Reshaping an antibody Fv against a thioredoxin family protein

This site on a thioredoxin family protein from Cognatishimia posed a mixed chemical problem. Two tryptophans and a proline offered nonpolar surface, but they lay among charged side chains, hydroxyl groups and glycines with accessible backbone. A binder had to cover the former while satisfying the latter.

Target sequence: MNRRDFMLLTAAVSTVPALGYASVDYTKGLIEKHLAAGDTVYVDFKTDWCSTCRAMARRLDVLREENPAYDKHIVFIDVDFDRWGGSSLTKKWNVPSRSTHIVLKGDQELGRVYAKSSARAIGGLLDIALEAATATS

Starting Fv: VH: QVQLVQSGAEVKKPGASVKVSCKASGYTFTEHDIHWVRQAPGQGLEWIGKIFLLEDSTHFNQKFEDRATLTVDRSTSTVYMELSSLRSEDTAVYYCAKSFGGAMDYWGQGTTVTVSS VL: DIQMTQSPSSLSASVGDRVTITCRTSGNIDKGLAWYQQKPGKAPKLLIYNANKLEDAVPSRFSGSGSGTDYTLTISSLQPEDFATYYCQHYDGVIFTFGGGTKVEIK

Co-folded model of the target and the binder:
């Protein structure tokens, strides 16, 4: 990333986002808004203290860097489970615990991964999301 | 400064209900959960349940699910815990506590509820 | 359901002693654990959150450690004001479980 190291940082007036793969923190209604817009949403139910959650997020970041199509077609949202664990969101989608990734589109869940950080598990879920997001039928 | 101020002591007969209030101040009321925790004489802490104030959604310890109710008055930043069908075993100090994230960082002063015939 | 086993249930110590209290869990809680101090007639006070993070204004003689299923609260040099009951507590959004408590008494 010659642009990120040299040109963006030396542009002096630019507010460069933090390095890494951006996700938006969930606020009330955000997932619902994206689903209503027809977006495919990849949701990470996590807490900051959770080592399993961090391992899953690191794997997700690696896979997103390896295939830029994910960011082009998928909306990534982080849900703080300490705050939202007892909310209408987690009840609707039946998410009983942190360390859970789910993929949503419309009114349907397309898949989930619980407490696994392997490339096969996370990559499989990402590919489900990408296929749904790029389907032309 | 964060404060949680609870209503005063209650004496009840078995079979009655009790409603304890918890008035919050010094922070954005809807951004934090309010929990209820009790402590029987000489015993440890027991979690009763919580209310997520952005949505008024509640979760309870299964032990209390059929007898406990949490409600909120947003105009006064006050949460109420009602426990029905009281038994002598419900004699305890009842605490409210706020959390943002996992831990209960501020606690009310406690409300003693005594259930006796 | 996560069960919390706190040990010892009580201990006697002198001012200046190093005190260690253990909390064991029935399954991996990923450091989702707090420690509280409670003095007679008072509400609990948060000491440590997320297993090892010191709450503001808590003296540095208190520390938390552990991972997985084993967690420890340590008081490096016990002070007169530290004679109290200590509780661990696991949290996970909708799960909130307290340990049985450890009473620290003056020897």
């Amino acid at each position: 990333m010659n642009r990120r190291d040299f040109m963006l940082l030396t542009a002096a007036v630019s507010t460069v986002p933090a390095l890494g793969y951006a996700s938006v923190d969930y606020t009330k209604g955000l997932i619902e808004k994206h689903l209503a817009a027809g977006d495919t949403v990849y949701v990470d139910f996590k807490t900051d203290w959770c080592s399993t959650c961090r391992a899953m997020a690191r794997r997700l970041d690696v896979l997103r860097e390896e295939n830029p199509a994910y960011d082009k077609h998928i909306v990534f949202i982080d849900v703080d489970f300490d705050r939202w664990g007892g909310s209408s969101l987690t009840k609707k989608w039946n998410v009983p615990s942190r360390s859970t990734h789910i993929v949503l589109k419309g009114d349907q869940e397309l898949g989930r991964v619980y407490a696994k950080s392997s490339a096969r598990a996370i990559g499989g879920l990402l590919d489900i999301a990408l296929e749904a997001a790029t389907a032309t039928s | 400064q964060v404060q949680l101020v609870q209503s005063g002591a209650e004496v009840k007969k078995p079979g009655a209900s009790v409603k304890v209030s918890c008035k919050a101040s010094g922070y954005t009321f809807t951004e934090h959960d309010i929990h209820w925790v009790r402590q029987a004489p000489g015993q440890g802490l027991e979690w009763i349940g919580k209310i997520f104030l952005l949505e008024d959604s509640t979760h309870f310890n299964q032990k209390f699910e059929d007898r406990a109710t949490l409600t909120v008055d947003r105009s006064t930043s006050t949460v109420y815990m009602e426990l029905s069908s009281l038994r002598s075993e419900d004699t305890a100090v009842y605490y409210c506590a706020k959390s943002f994230g996992g831990a209960m960082d501020y606690w009310g002063q406690g409300t003693t509820v005594t259930v006796s015939s | 359901d996560i069960q919390m086993t706190q040990s010892p249930s009580s201990l006697s110590a002198s001012v200046g002693d190093r005190v260690t209290i253990t909390c064991r869990t029935s399954g991996n809680i990923d450091k989702g654990l707090a420690w509280y101090q409670q003095k007679p007639g008072k509400a609990p006070k948060l000491l440590i959150y997320n297993a090892n993070k010191l709450e503001d204004a808590v003296p540095s003689r208190f520390s938390g450690s552990g991972s997985g299923t084993d967690y420890t609260l340590t008081i490096s040099s016990l002070q007169p004001e530290d004679f109290a009951t200590y509780y661990c507590q696991h949290y996970d959004g909708v799960i909130f479980t307290f340990g049985g408590g450890t009473k620290v008494e003056i020897k």

All structures were computed, and effects on binding were judged by a model's scoring of the interface rather than by experiment. Residues are numbered sequentially along each chain, not by an antibody convention.

In the starting design, which served as the first lead, heavy-chain CDR-H2 lay against target Arg83, Trp84 and Gly86 to Ser88. The light-chain loops met target Trp49 to Thr52, Gly85 and Arg98.

The first trial changed light-chain Gly93 to Thr in CDR-L3 and was predicted to improve binding. The glycine had grazed target Phe81, Asp82 and Gly85, and the threonine only brushed Pro96 and Ser97. Next door, however, the backbone of light-chain Asp92 gained hydrogen bonds to target Ser97 and Arg98. Heavy-chain Phe52 shifted its packing from target Arg83 to Gly86, and light-chain Asp30 lost a salt bridge to target Arg98. Threonine, being less flexible than glycine, may have steadied the loop. This variant became the current lead.

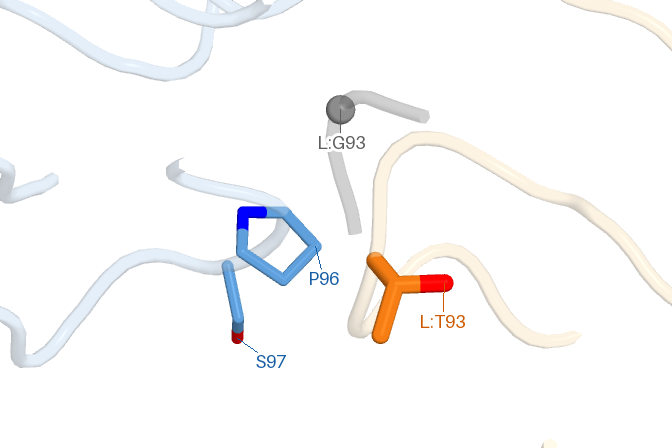
Light-chain Gly93 to Thr near target Pro96 and Ser97, with the old binder overlaid on the new pose, the old side chain gray, the new one orange and target residues blue. Only one of the repeated predictions is pictured each time, with dashes for its possible hydrogen bonds; some don't hold up in repeat predictions, and the text doesn't count them.

The second trial combined heavy-chain Thr30 to Trp, heavy-chain His32 to Glu and light-chain Val94 to His, and was far inferior by the score. The two CDR-H1 residues had made no lasting contact, whereas Val94 had packed against target Phe81, Gly85 and Pro96. The variant could not be placed reliably, so the responsible substitution remained unknown.

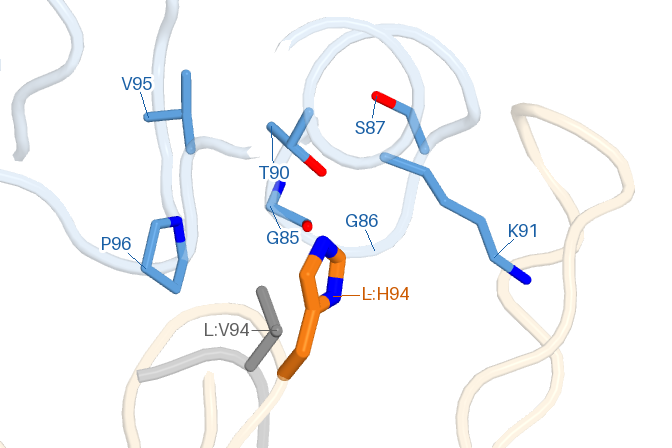
Light-chain Val94 to His, overlaid on the earlier pose near target Gly85, Thr90 and Pro96.

In the third trial, light-chain Asp30 to Tyr, Asp92 to Tyr and Thr93 to Gly were together expected to reduce affinity sharply. Asp30 had hydrogen-bonded to target Ser51 and Thr52, and Asp92 had formed a salt bridge with target Arg98. Removing both carboxylates was a plausible cause, but the first substitution had also been undone, and no dependable pose emerged.

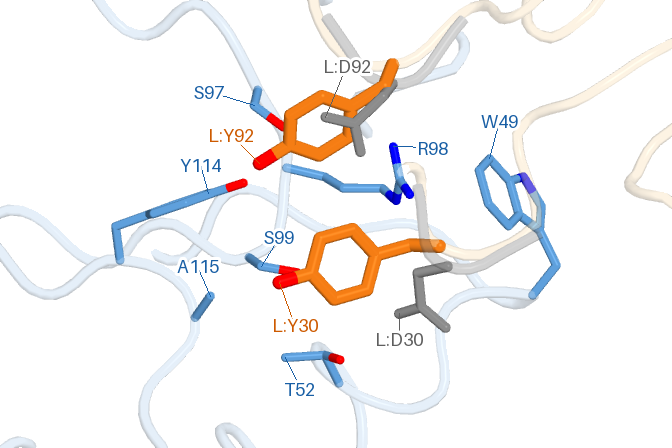
Light-chain Asp30 to Tyr and Asp92 to Tyr, overlaid on the earlier pose near target Thr52, Arg98 and Tyr114.

Light-chain Thr93 to Asp, alone in the fourth trial, was predicted to impair binding severely and left the pose uncertain. The threonine's faint contact with target Pro96 and Ser97 did not explain so large an effect. A second negative charge beside light-chain Asp92 may have disturbed the loop or been costly to shield from water.

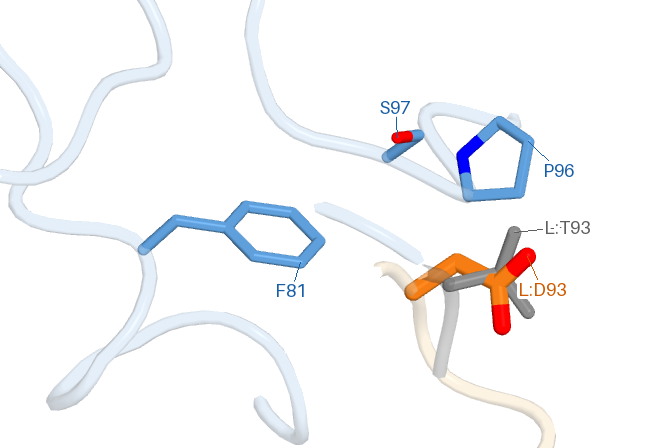
Light-chain Thr93 to Asp, overlaid on the earlier pose near target Phe81, Pro96 and Ser97.

The fifth trial made heavy-chain Leu54 to Ile, heavy-chain Glu55 to Asp and light-chain Lys31 to Leu, a set that proved much inferior by the score. Leu54 had rested on target Trp84, Glu55 had hydrogen-bonded to target Ser88, and Lys31 had only skimmed target Trp49. Isoleucine branches closer to the backbone than leucine and might have fitted Trp84 poorly, but without a credible pose this was conjecture.

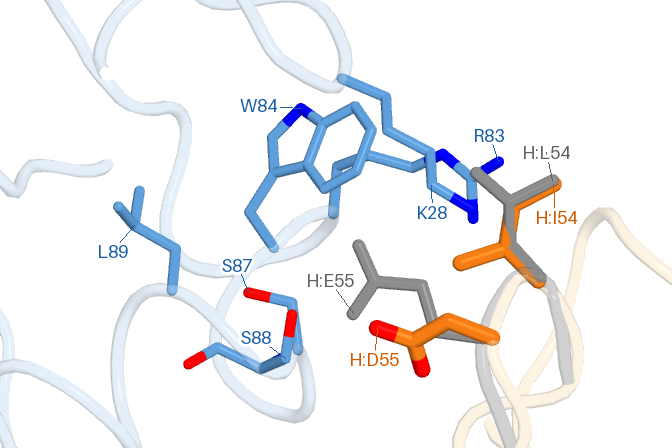
Heavy-chain Leu54 to Ile and Glu55 to Asp, overlaid on the earlier pose near target Lys28, Trp84 and Ser88.

The sixth trial joined heavy-chain Glu55 to Asp with light-chain Lys31 to Tyr and Val94 to Trp, and was expected to enhance affinity. The shorter Asp55 no longer packed on target Lys28 but kept the hydrogen bonds to Ser88, so it was unlikely to have been the sole problem in the fifth trial. Tyr31 packed against target Trp49, giving that indole an aromatic partner. Trp94 gave up the valine's packing on target Phe81 and Gly85, and spread across Thr90, Lys91, Asn94, Val95 and Pro96. It kept the backbone hydrogen bond with Pro96 and added bonds to Thr90 and the Gly85 backbone. Elsewhere, heavy-chain Phe100 settled against target Asp82 and Arg83. Broader aromatic packing probably helped, though no substitution could be credited individually. All three were carried into the current lead.

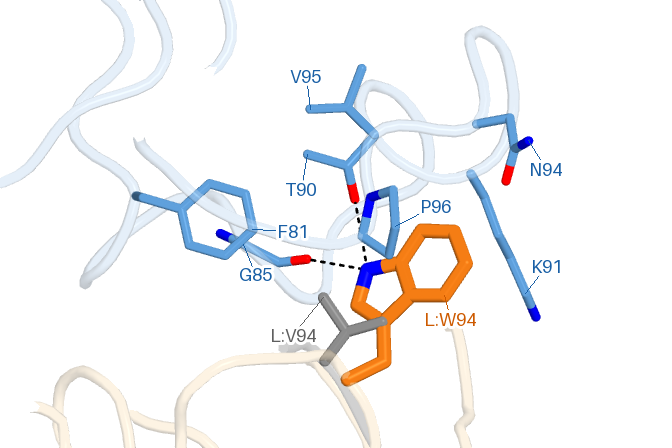
Light-chain Val94 to Trp among target Gly85, Thr90, Lys91, Asn94, Val95 and Pro96.

Light-chain Asp30 to Tyr and Asp92 to Tyr returned in the seventh trial, this time with Thr93 retained, and were predicted to impair binding greatly. Asp30 had hydrogen-bonded to target Ser51, Thr52 and Arg98, whereas Tyr30 merely leaned on Thr52. Tyr92 packed on target Arg98 and Tyr114 and hydrogen-bonded to Ser99, but the salt bridge was gone. Light-chain Ile29 and Trp94 also lost hydrogen bonds. The added ring contacts apparently could not replace what two compact carboxylates offered this hydroxyl-rich, positively charged patch.

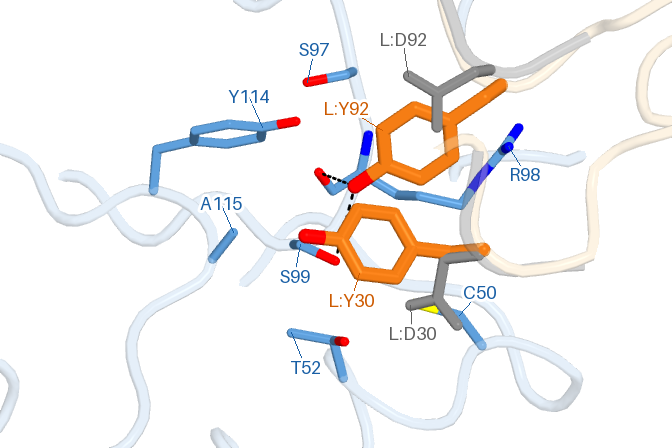
Light-chain Asp92 to Tyr and Asp30 to Tyr near target Thr52, Arg98, Ser99 and Tyr114.

For the eighth trial, heavy-chain Phe52 to His, heavy-chain Thr58 to Arg and light-chain Tyr31 to Ile gave a design far inferior by the score. Phe52 had covered target Trp84, Gly86 and Ser87, the Thr58 backbone had bonded to target Lys91, and Tyr31 had met target Trp49. Weaker ring packing or repulsion between the arginine and Lys91 could have contributed, but the pose was too uncertain to tell.

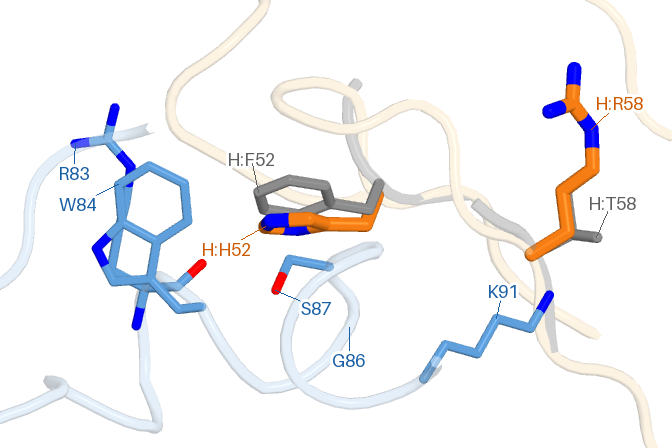
Heavy-chain Phe52 to His and Thr58 to Arg, overlaid on the earlier pose near target Trp84, Gly86 and Lys91.

The ninth trial introduced heavy-chain Ser57 to Phe with light-chain Asp30 to Leu and Thr93 to Ile, and a steep reduction in affinity was expected. No reliable complex was obtained. Leucine could not reproduce the side-chain hydrogen bonds of Asp30 to target Ser51 and Thr52, and phenylalanine may have crowded target Ser87 and Ser88, where the small serine had sat.

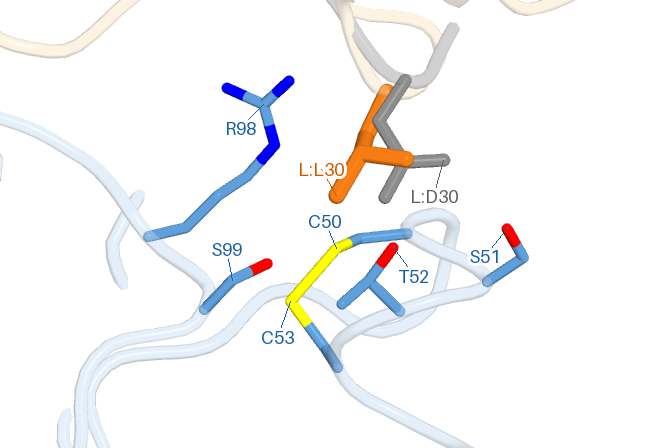
Light-chain Asp30 to Leu, overlaid on the earlier pose near target Cys50, Ser51, Thr52 and Arg98.

Heavy-chain Glu31 to Thr and Phe52 to Tyr, paired in the tenth trial, were predicted to impair binding heavily. Glu31 had only fleeting contact with target Arg83, while Phe52 had lain directly on target Trp84, Gly86 and Ser87. An added hydroxyl might have displaced that ring, although the variant's placement was too doubtful to confirm it.

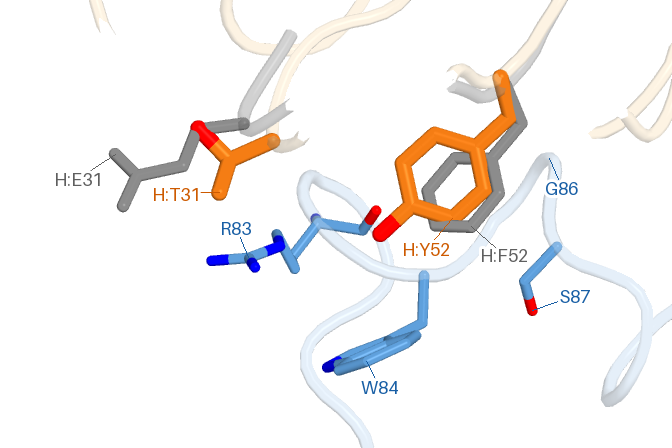
Heavy-chain Phe52 to Tyr and Glu31 to Thr, overlaid on the earlier pose near target Arg83, Trp84 and Gly86.

The eleventh trial paired heavy-chain Phe52 to Tyr with heavy-chain Ser57 to Asp and was greatly inferior by the score. Tyr52 left target Ser87, packed along Arg83 to Gly86 and hydrogen-bonded to the Gly86 backbone. Asp57 kept the serine's bond to the target Ser88 backbone and added a salt bridge to Lys91, while heavy-chain Asp55 lost its packing on Ser88. These seemingly favorable contacts did not account for the result. The cost of burying polar groups, or of placing two aspartates close together, may have outweighed them.

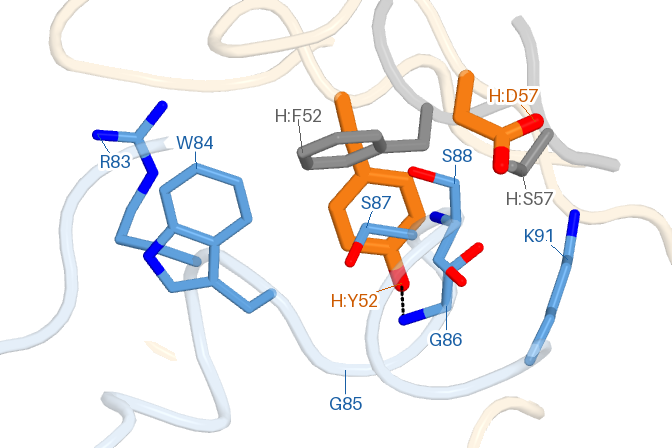
Heavy-chain Phe52 to Tyr and Ser57 to Asp near target Arg83 to Ser88 and Lys91.

In the twelfth trial, heavy-chain Glu31 to Gln and Lys50 to His were expected to reduce affinity substantially. The original residues had scarcely reached target Arg83 and Gly86, respectively, and the variant had no trustworthy pose. Both substitutions removed a charge, but the contacts offered no explanation.

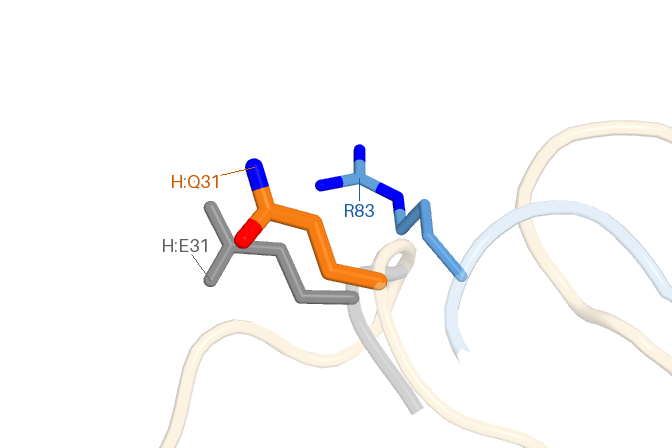
Heavy-chain Glu31 to Gln, overlaid on the earlier pose near target Arg83.

The thirteenth trial changed light-chain Tyr31 to Phe, Gly32 to Glu and Asn50 to Trp, with a large predicted impairment of binding. All three positions had bordered target Trp49, and Gly32 had also been close to target Arg98. Two much larger side chains may have overfilled the space, though no convincing pose was available to show this.

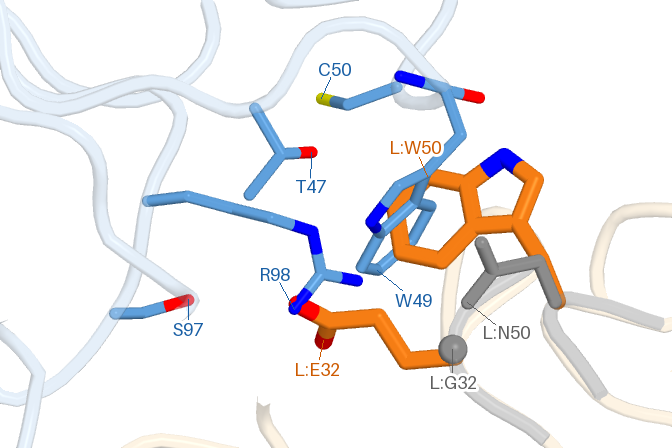
Light-chain Asn50 to Trp and Gly32 to Glu, overlaid on the earlier pose near target Trp49 and Arg98.

Heavy-chain Phe100 to Trp in CDR-H3, the only substitution in the fourteenth trial, was far inferior by the score. The phenylalanine had packed on target Asp82 and Arg83, but the tryptophan only grazed Arg83. Heavy-chain Ser57 lost its packing on target Ser87, and light-chain Tyr91 and Asp92 lost backbone hydrogen bonds to target Arg98 and Ser97, respectively. The larger ring probably fitted poorly and shifted the wider interface.

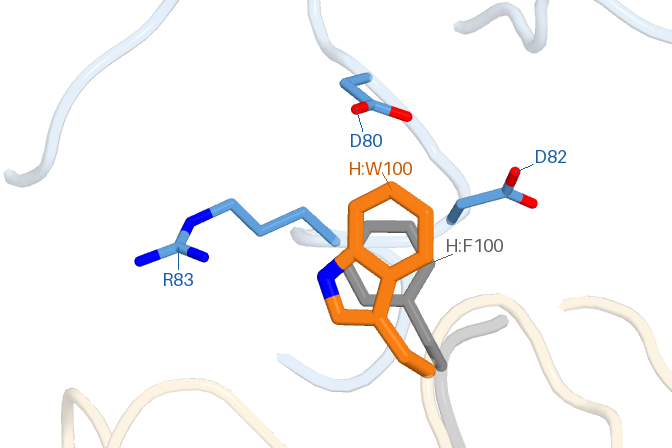
Heavy-chain Phe100 to Trp near target Asp80, Asp82 and Arg83.

The fifteenth trial combined heavy-chain Ser57 to Ala with light-chain Glu55 to Gln and was predicted to improve binding. Ala57 lacked the serine's hydrogen bond to the target Ser88 backbone but packed on both Ser87 and Ser88. Light-chain position 55 made no persistent contact before or after. Light-chain Tyr91 lost its backbone bond to target Arg98, and light-chain Trp94 lost its bonds to target Gly85 and Thr90, so the contacts did not clearly explain the gain. A snug methyl group or the removal of a charge could have been responsible. Both substitutions were kept.

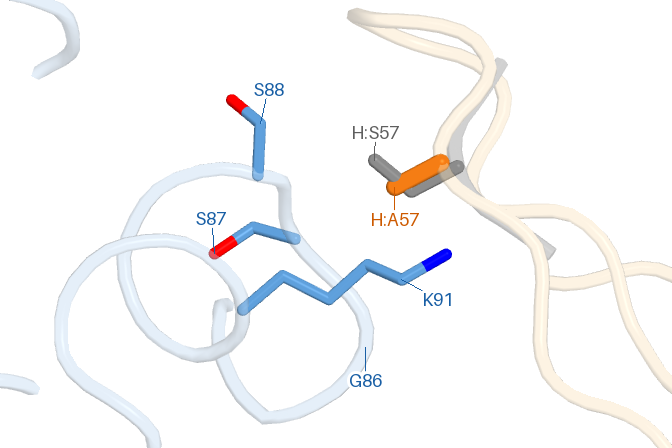
Heavy-chain Ser57 to Ala near target Gly86, Ser87, Ser88 and Lys91.

That variant was the best design overall, far superior to the start by the score and with a confidently predicted interface. It carried heavy-chain Asp55 and Ala57 and light-chain Tyr31, Gln55, Thr93 and Trp94.

Final Fv: VH: QVQLVQSGAEVKKPGASVKVSCKASGYTFTEHDIHWVRQAPGQGLEWIGKIFLLDDATHFNQKFEDRATLTVDRSTSTVYMELSSLRSEDTAVYYCAKSFGGAMDYWGQGTTVTVSS VL: DIQMTQSPSSLSASVGDRVTITCRTSGNIDYGLAWYQQKPGKAPKLLIYNANKLQDAVPSRFSGSGSGTDYTLTISSLQPEDFATYYCQHYDTWIFTFGGGTKVEIK

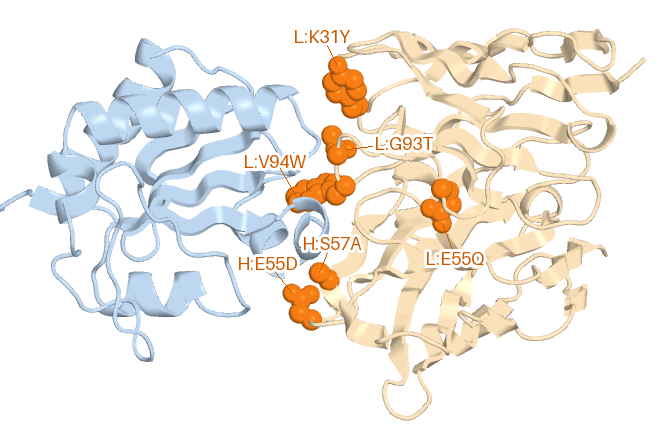
The whole final complex, with the target pale blue, the binder pale orange and side chains that differ from the start shown as orange spheres.

The predictions favored aromatic rings matched to their sites: heavy-chain Phe52, with Leu54 beside it, on target Trp84; heavy-chain Phe100 on target Asp82 and Arg83; light-chain Tyr31 and Tyr91 on target Trp49; and light-chain Trp94 across target Thr90, Lys91 and Asn94 to Pro96. The polar patches were best served by short carboxylates, with light-chain Asp30 at target Ser51 and Thr52, light-chain Asp92 at target Arg98, and heavy-chain Asp55 at target Ser88. Small, uncharged side chains suited heavy-chain position 57 and light-chain position 93.

The clearest things to avoid were aspartate at light-chain position 93 and tryptophan at heavy-chain position 100, each tested alone, and tyrosines in place of both light-chain Asp30 and Asp92. Replacing heavy-chain Phe52 with a more polar ring, or crowding target Trp49, was also disfavored, though only in combination with other substitutions. Additional contacts did not by themselves mean better predicted binding at this site.